Designing a minibinder against a RelE/ParE family toxin

The starting design is an 82-residue helical minibinder that sits against a helical face and a neighbouring strand of its target, a RelE/ParE family toxin from a type II toxin-antitoxin system. The structures and binding effects described here, however plausible, are computed predictions rather than measurements.

Target sequence: MRTIVFTPDAHDDIDTAHHWYEQRRAGLGATFESAIEAALAQVQRAPERLPLTVEPFRRVAVRRFPHHIYYRFDAQRIVVLLVFRTAQDPAKALGRLSAH

Starting binder sequence: MTNQEMAAEIAAEAKAVVFDPGLTDAEKAEQNRALMDRLKAFYKGGNPEIQELFRKYDGAPDASSGQLLLFVRLVVSRLPRQ

The predicted pose of the binder on its target:
């Protein structure tokens, strides 16, 4: 299986969302991170089967949460670039992806 | 030390490792793997969600520090309160 690697931006995104969800309800941040783990398992099984946003970047939905995980991959690795709230303007996701 | 105190310490340490600019990716993974091994040695209960996380961890010898932080946080969140 490919190794999953997170950019600093992706780490920051997960941490920010975790704390935001914990402020809403204790334990909700943990539930969010469980959904992240499940989404990454889906990517590992078939990273090429998920929608392209713009080449080479793909995305996967985080079930039950309003987030997409943006990633790219090669033969050895899946690089998680962003964990982006879907309520935000999609152009912001494209702007952040362009820095990668 | 209580389960909550130990869990909070390990989770905070795993996060600090991920963001440490003085560490290589390999060093970050090694340190977070040690924290996950510490949780694994500490927890002897039968919670099936924790046991599944340990199985995923055992099957991921090349896990990055970020994936290991996620495993640490998930295990910590499921530890029984003492």
């Amino acid at each position: 299986m490919r190794t999953i690697v997170f950019t600093p931006d992706a780490h920051d995104d997960i941490d920010t969302a975790h704390h935001w969800y914990e402020q809403r309800r204790a334990g909700l941040g943990a539930t969010f991170e469980s959904a992240i783990e499940a989404a990454l398992a889906q990517v590992q099984r078939a990273p090429e089967r998920l929608p392209l946003t713009v080449e080479p970047f793909r995305r996967v939905a985080v079930r039950r949460f309003p987030h997409h995980i943006y990633y790219r991959f090669d033969a050895q690795r899946i690089v998680v670039l962003l964990v982006f709230r879907t309520a935000q303007d999609p152009a912001k996701a494209l702007g952040r992806l362009s820095a990668h | 030390m209580t389960n909550q105190e130990m869990a909070a310490e390990i989770a905070a340490e795993a996060k600090a490792v991920v963001f440490d600019p003085g560490l290589t990716d390999a060093e970050k993974a090694e340190q977070n793997r040690a924290l996950m091994d510490r949780l694994k040695a500490f927890y002897k209960g039968g919670n099936p969600e924790i046991q599944e996380l340990f199985r995923k961890y055992d099957g991921a010898p090349d896990a990055s520090s970020g994936q290991l932080l996620l495993f640490v946080r998930l295990v910590v969140s499921r530890l029984p309160r003492q």

On the binder's first helix, Lys15 forms a salt bridge with target Asp15, while Val18 and Phe19 rest against target His11. Lys56, on the third helix, pairs with target Glu37, and Ser64, in a loop, hydrogen bonds to the backbone of target Ile4. The fourth helix lays Leu70 and Leu74 against the target stretch from Glu33 to Glu37. From that same helix, Arg73 pairs with target Asp15 and Glu33, and Arg78 hydrogen bonds to target Ser34.

Each step changes the binder and compares the result with the working design, meaning the best so far.

1. Is the variant with K15A and L70R better, worse or tied? It is predicted to be far worse, and the model cannot place it reliably. Alanine cannot keep Lys15's salt bridge to target Asp15, and arginine puts a long, charged chain where Leu70 lay against target Glu37. Either change could be responsible.

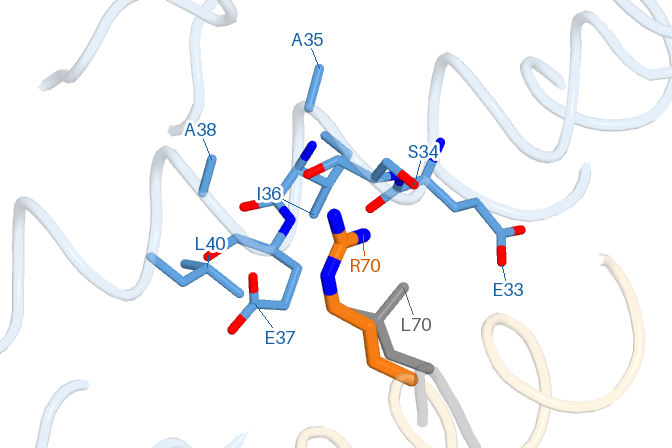
L70R laid onto the earlier pose near target Glu33, Ile36 and Glu37, with the old side chain gray, the new one orange and target residues blue. Throughout, dashed lines are the polar contacts of just the one model drawn; the description keeps to bonds found in a majority of the models.

2. Would one expect K56Y with L74Y to bind less well than the working design? Yes, it is expected to bind far less well, with no dependable pose. The pair removes the charge that Lys56 offers target Glu37 and puts a broad ring where Leu74 meets target Glu33, Ser34 and Glu37. The two effects cannot be separated.

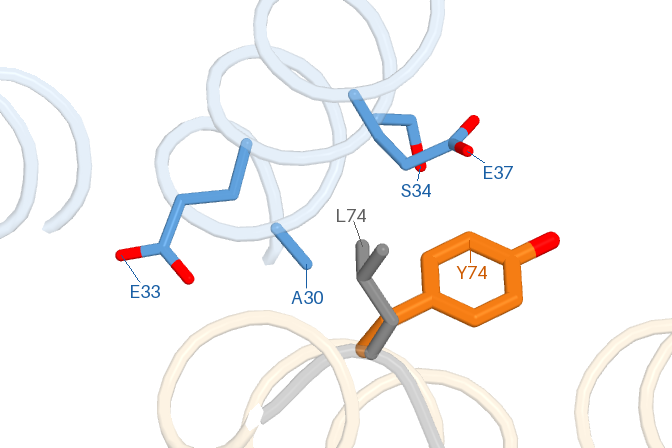
L74Y laid onto the earlier pose, with target Ala30, Glu33, Ser34 and Glu37.

3. Is F19R positive, negative or neutral for affinity? Strongly negative in this design, the prediction says. Phe19 rests its ring on target His11, while the arginine variant finds no convincing placement. Losing that ring contact may matter here, but there are no new contacts to examine.

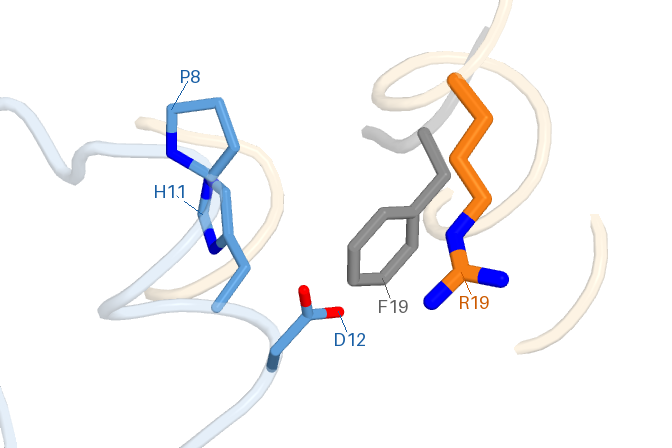
F19R laid onto the earlier pose, with target Pro8, His11 and Asp12.

4. Should we worry that L70F might spoil binding? Yes, binding is predicted to worsen greatly, and the pose becomes uncertain. Leu70 lies against target Glu37. Phenylalanine is also hydrophobic, so its larger, flatter shape is the likely difficulty.

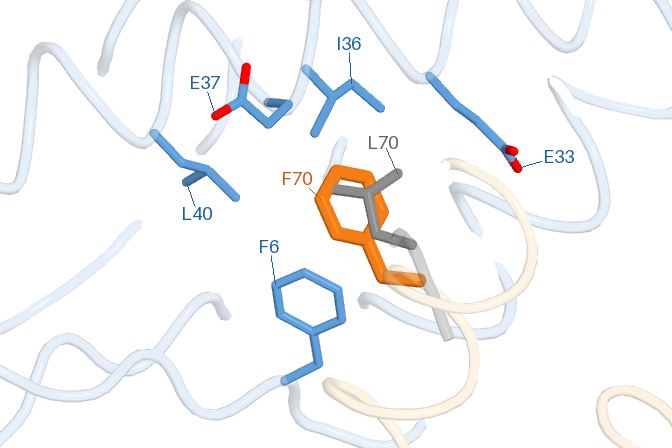
L70F with target Phe6, Ile36, Glu37 and Leu40.

5. What happens to binding when the binder carries S65P and F71W? Predicted binding improves greatly, and both changes enter the working design. Neither Ser65 nor Phe71, both on the fourth helix, had a steady target contact. Pro65 has none either, but Trp71 hydrogen bonds to target Glu37, using a ring NH that phenylalanine lacks. Binder Asp62 also gains a hydrogen bond to target Thr3, and binder Arg73 leans on and bonds to target His18. Proline may steady the start of the helix, though neither change can be credited alone.

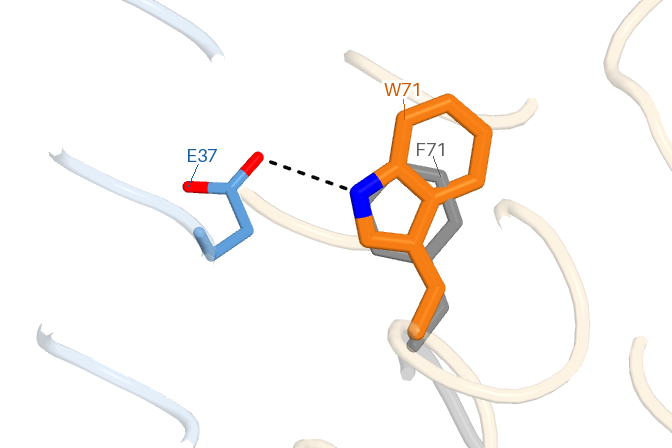
F71W with target Glu37.

6. Does K56N come out better, worse or level? Worse, by prediction. Lys56 lies along target Glu37 and forms a salt bridge with it, whereas the shorter, neutral asparagine offers only a hydrogen bond. Binder Arg73 also stops leaning on target His18. Charge and reach both seem useful at position 56.

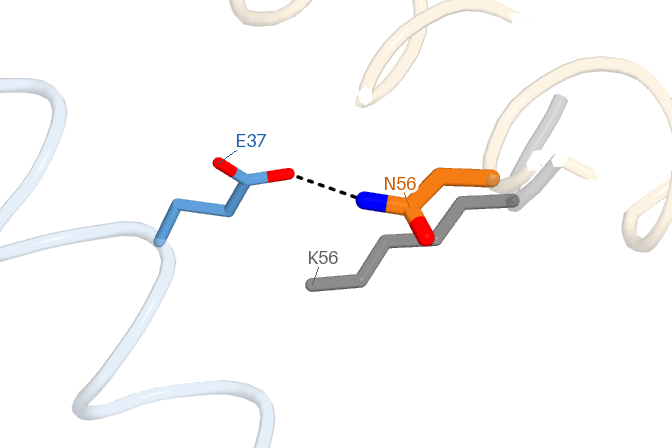
K56N with target Glu37.

7. Would L74R be expected to lower affinity? Yes, the predicted affinity is much lower, and no trustworthy pose emerges. Arginine might seem a natural partner for target Glu33 and Glu37, but Leu74 fits against them and Ser34 with a compact, nonpolar side chain. That fit may matter more than opposite charge.

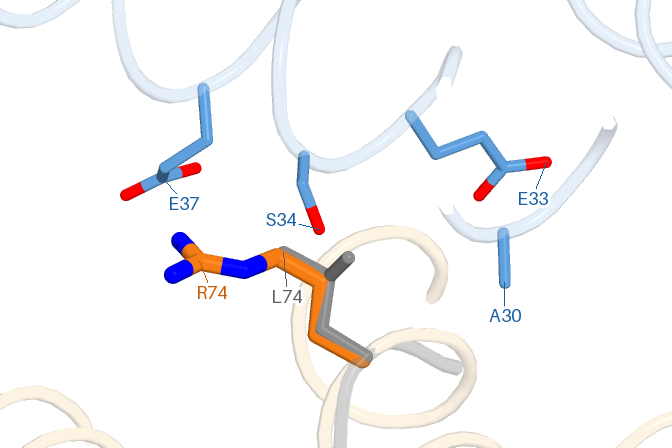
L74R with target Ala30, Glu33, Ser34 and Glu37.

8. How does K56E with R78K rate for affinity? The computed effect is strongly negative, with no settled placement. Glutamate turns Lys56's attraction to target Glu37 into probable repulsion. Lysine keeps Arg78's charge but may not reproduce its hydrogen bond to target Ser34. Charge reversal is a plausible cause, though it is not tested alone.

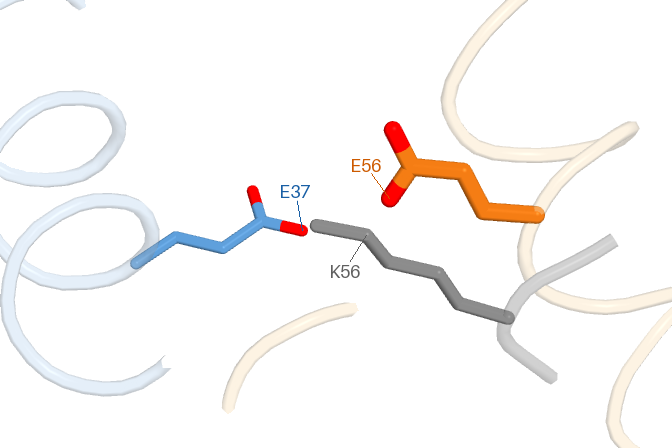
K56E with target Glu37.

9. Is there reason to fear that L74G harms binding? Yes, a large loss is predicted, and the model cannot dock the variant with confidence. Glycine removes the side chain that covers target Glu33, Ser34 and Glu37, and it may also loosen the fourth helix.

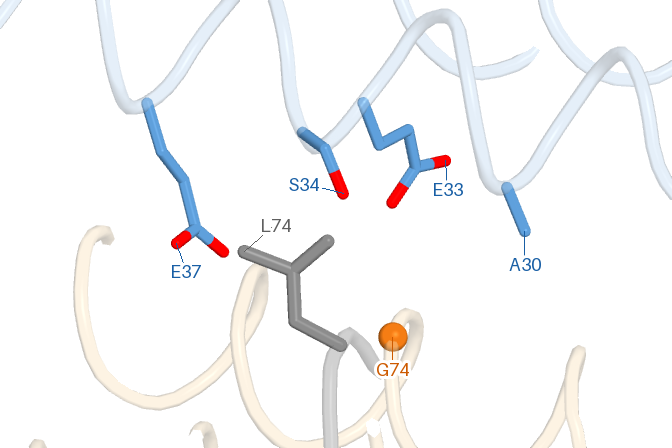
L74G with target Ala30, Glu33, Ser34 and Glu37.

10. What becomes of binding with K56T and G66R? It is predicted to deteriorate sharply, leaving no reliable pose. Threonine cannot make Lys56's salt bridge to target Glu37. Gly66, early in the fourth helix, only grazes target Phe6 and His11, and there may be little room for arginine. Either or both could explain the loss.

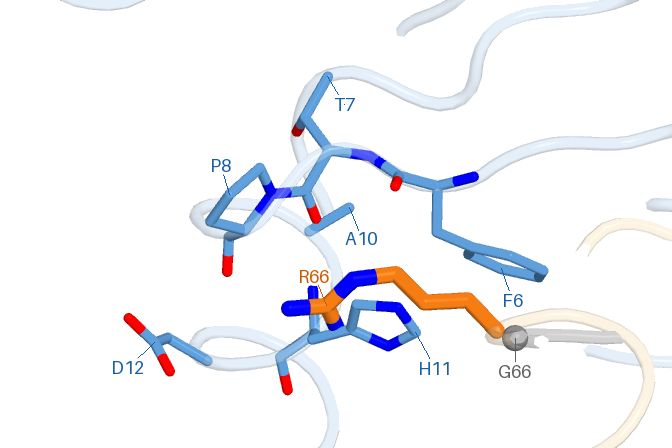
G66R laid onto the earlier pose, with target Phe6, Pro8, His11 and Asp12.

11. With Pro65 and Trp71 now present, is F19R better, worse or tied? It is predicted to be better, and it joins the working design. Where Phe19 met target His11, Arg19 lies against target Pro8 and forms a salt bridge with target Asp12.

The pose shifts as well. Binder Lys15 trades its salt bridge with target Asp15 for contact with His11, binder Val18 reaches target Pro8, and binder Asp25 reaches target Thr3. Binder Asp62 loses its bond to that threonine, and binder Ser64 leaves target Val5. Since the same change fared badly in step 3, its value appears to depend on the rest of the binder.

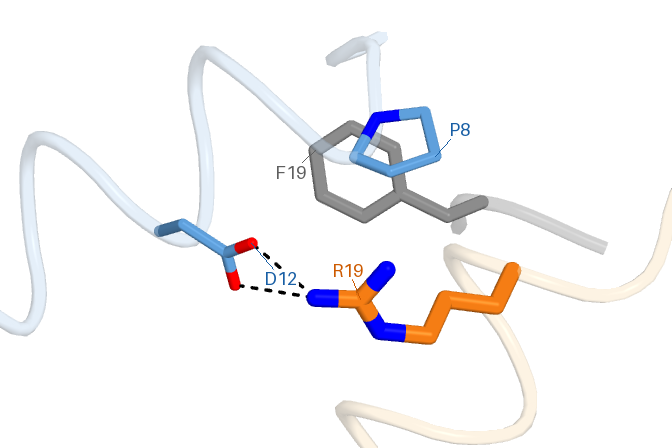
F19R with target Pro8 and Asp12, the old binder laid onto the new pose.

12. In this shifted pose, would one expect L74R to bind less well? Yes, far less well, according to the model. Leu74 now touches target Ala30 and Glu33. Arginine gives up Ala30 but gains a hydrogen bond to target Ser34 and a salt bridge to Glu37. Meanwhile, binder Asp25 and Pro65 lose contact with target Thr3, and binder Ser64 no longer nestles against target Ile4. The local gains seem to cost the binder its fit along the strand.

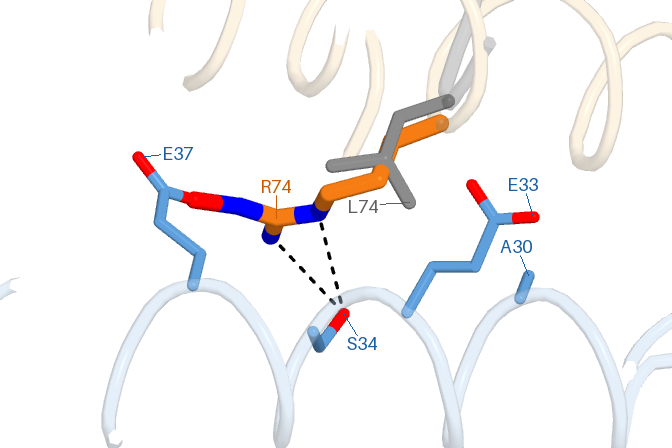
L74R with target Ala30, Glu33, Ser34 and Glu37.

13. Is D25Y a plus, a minus or neither for affinity? It is a large predicted minus. Asp25, on the second helix, touches target Thr3 and pairs with target Arg77, while neutral tyrosine rests on target Val5 instead. Binder Leu74 and Arg78 regain target Glu37 and Ser34, respectively, but binder Lys15, Arg19 and Ser64 lose close contacts with target His11, Pro8 and Ile4. The salt bridge may help hold the binder in register.

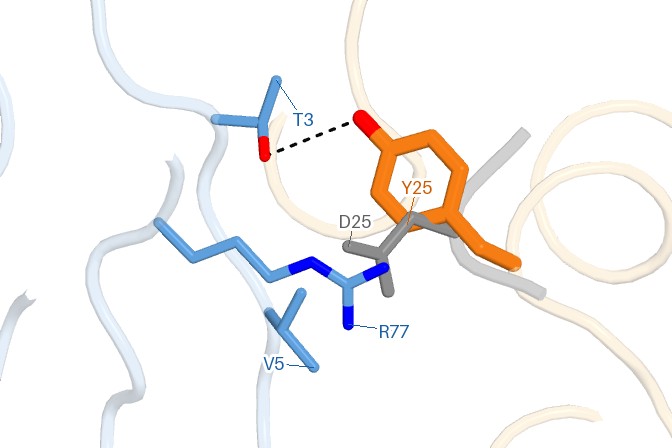
D25Y with target Thr3, Val5 and Arg77.

14. Should W71Y raise concern about binding? Yes, predicted binding falls steeply and the placement becomes unreliable. Trp71 hydrogen bonds to target Glu37. Tyrosine can donate a hydrogen bond too, but from a different position on a smaller ring, so tryptophan's geometry probably matters.

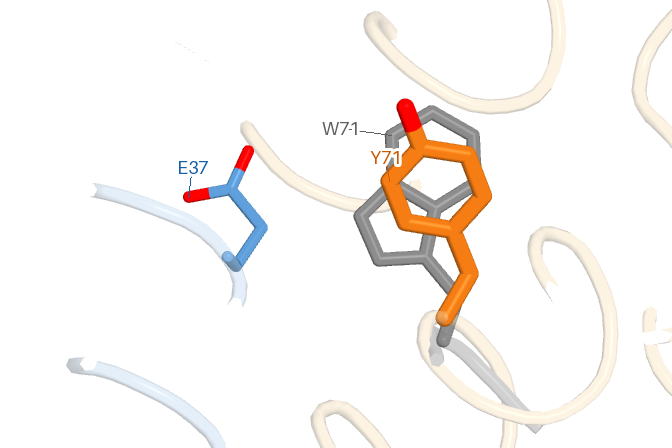
W71Y with target Glu37.

15. What does R73Y do to binding? Modelled binding drops heavily, and no credible pose remains. Arg73 hydrogen bonds to target His11 and forms salt bridges with target Asp15 and Glu33, linking two target helices. An uncharged tyrosine is unlikely to satisfy that acidic pair.

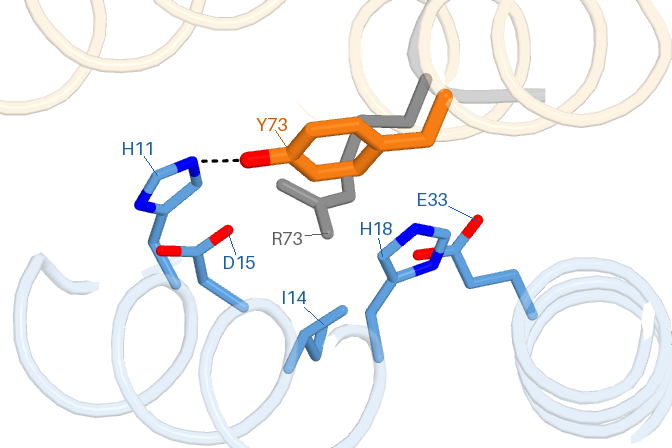
R73Y with target His11, Asp15 and Glu33.

16. Where does Q67E fall: better, worse or level? Better, in the prediction, so the working design takes it on. Gln67, on the fourth helix, touches and hydrogen bonds to target Glu37. Glu67 gives this up and only brushes target Met1 and Ile4. These contacts do not explain the gain.

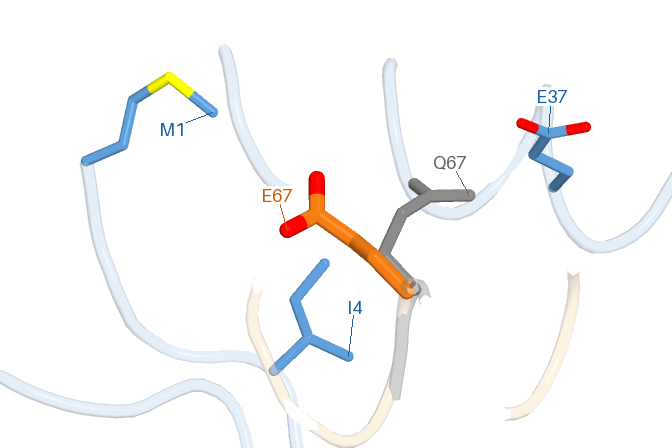
Q67E with target Met1, Ile4 and Glu37.

17. Would K15H be expected to weaken binding? Yes, a large decline is expected. Lys15 lies against target His11, while histidine makes only glancing contact with target Asp12 and Asp15. Lysine's long, flexible, positive side chain probably suits this acidic patch better than a short, mostly neutral ring.

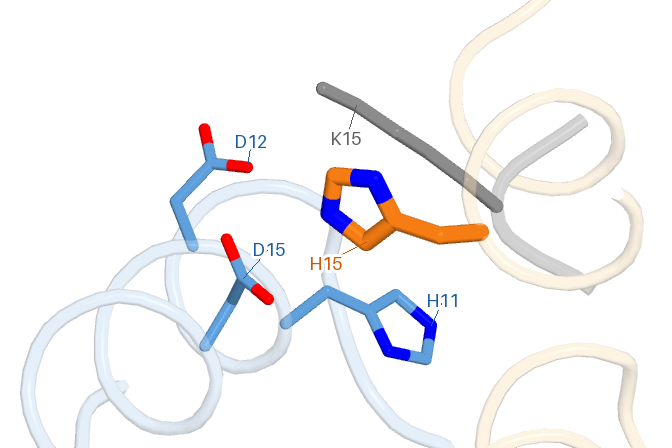
K15H with target His11, Asp12 and Asp15.

18. Are R19T and P65W together positive, negative or neutral for affinity? Strongly negative, as computed. Thr19 keeps Arg19's contact with target Pro8 but not its salt bridge to Asp12, which binder Lys15 takes up. Trp65 makes no steady contact where Pro65 touched target Thr3. Binder Ser64, Leu70 and Leu74 also lose their snug contacts with target Ile4, Ile36 and Ala30, respectively. The loosening is widespread and cannot be assigned to one change.

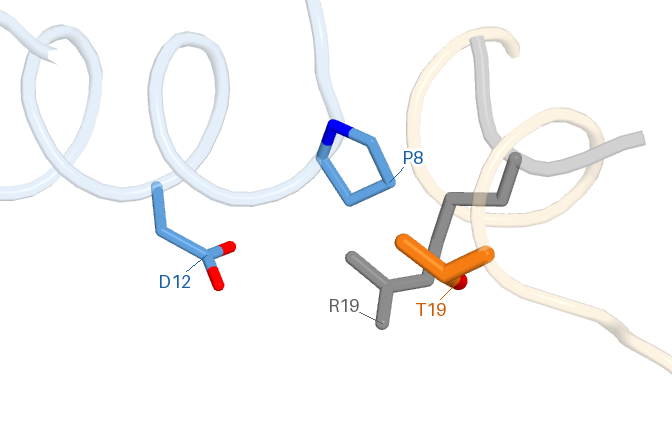
R19T with target Pro8 and Asp12.

19. Need we worry about S64H with L74H? Yes, binding is predicted to be much poorer. Ser64 fits against target Thr3 and Ile4 and bonds to the Ile4 backbone, whereas His64 merely skims target Thr3, Val5 and Arg77. His74 gains a hydrogen bond to target Glu37 but gives up Leu74's contacts with Ala30 and Ser34, and binder Arg78 also leaves target Ala30. Either ring may be a poor fit.

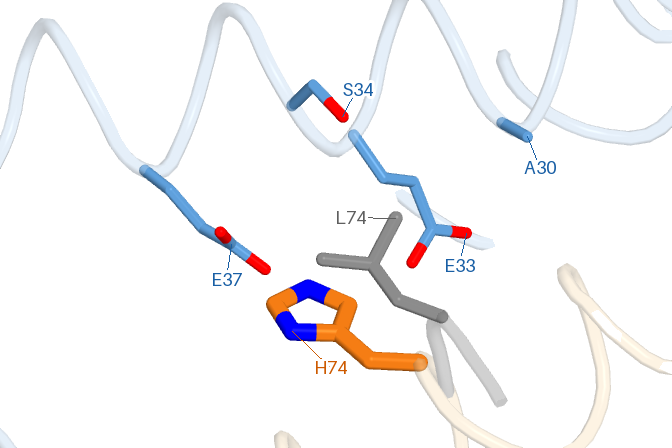
L74H with target Ala30, Glu33, Ser34 and Glu37.

The best design overall carries F19R, S65P, Q67E and F71W. It is predicted to bind far better than the starting design, and its interface is modelled with confidence.

Final binder sequence: MTNQEMAAEIAAEAKAVVRDPGLTDAEKAEQNRALMDRLKAFYKGGNPEIQELFRKYDGAPDASPGELLLWVRLVVSRLPRQ

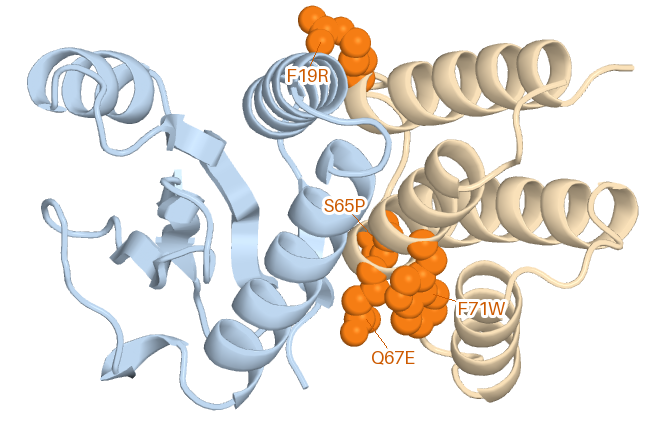
The whole final complex, with the target pale blue, the binder pale orange and the side chains that differ from the start as orange spheres.

For this target, the predictions favor long, positive side chains facing its acidic residues: binder Arg73 between target Asp15 and Glu33, Lys56 at target Glu37 and, once Pro65 and Trp71 are present, Arg19 at target Asp12. They also favor keeping Lys15 against target His11 and having Trp71 donate a hydrogen bond to target Glu37.

Along the fourth helix, the predictions favor leucines, with Leu70 against target Phe6, Ile36 and Glu37, and Leu74 against target Ala30, Glu33 and Ser34. Near the target's strands they favor acidic Asp25 opposite target Arg77, and Glu67 for reasons that remain unclear. Small residues appear to suit this region too, although their replacements were tried only in pairs: binder Ser64 and Gly66 hydrogen bond with target Ile4, and Pro65 touches target Thr3.

The predictions argue against removing the charges at binder positions 25, 56 and 73, enlarging Leu70, swapping Trp71 for tyrosine, or replacing Leu74 with arginine or glycine. They also caution against prizing a new salt bridge when it comes with lost contacts elsewhere in the interface.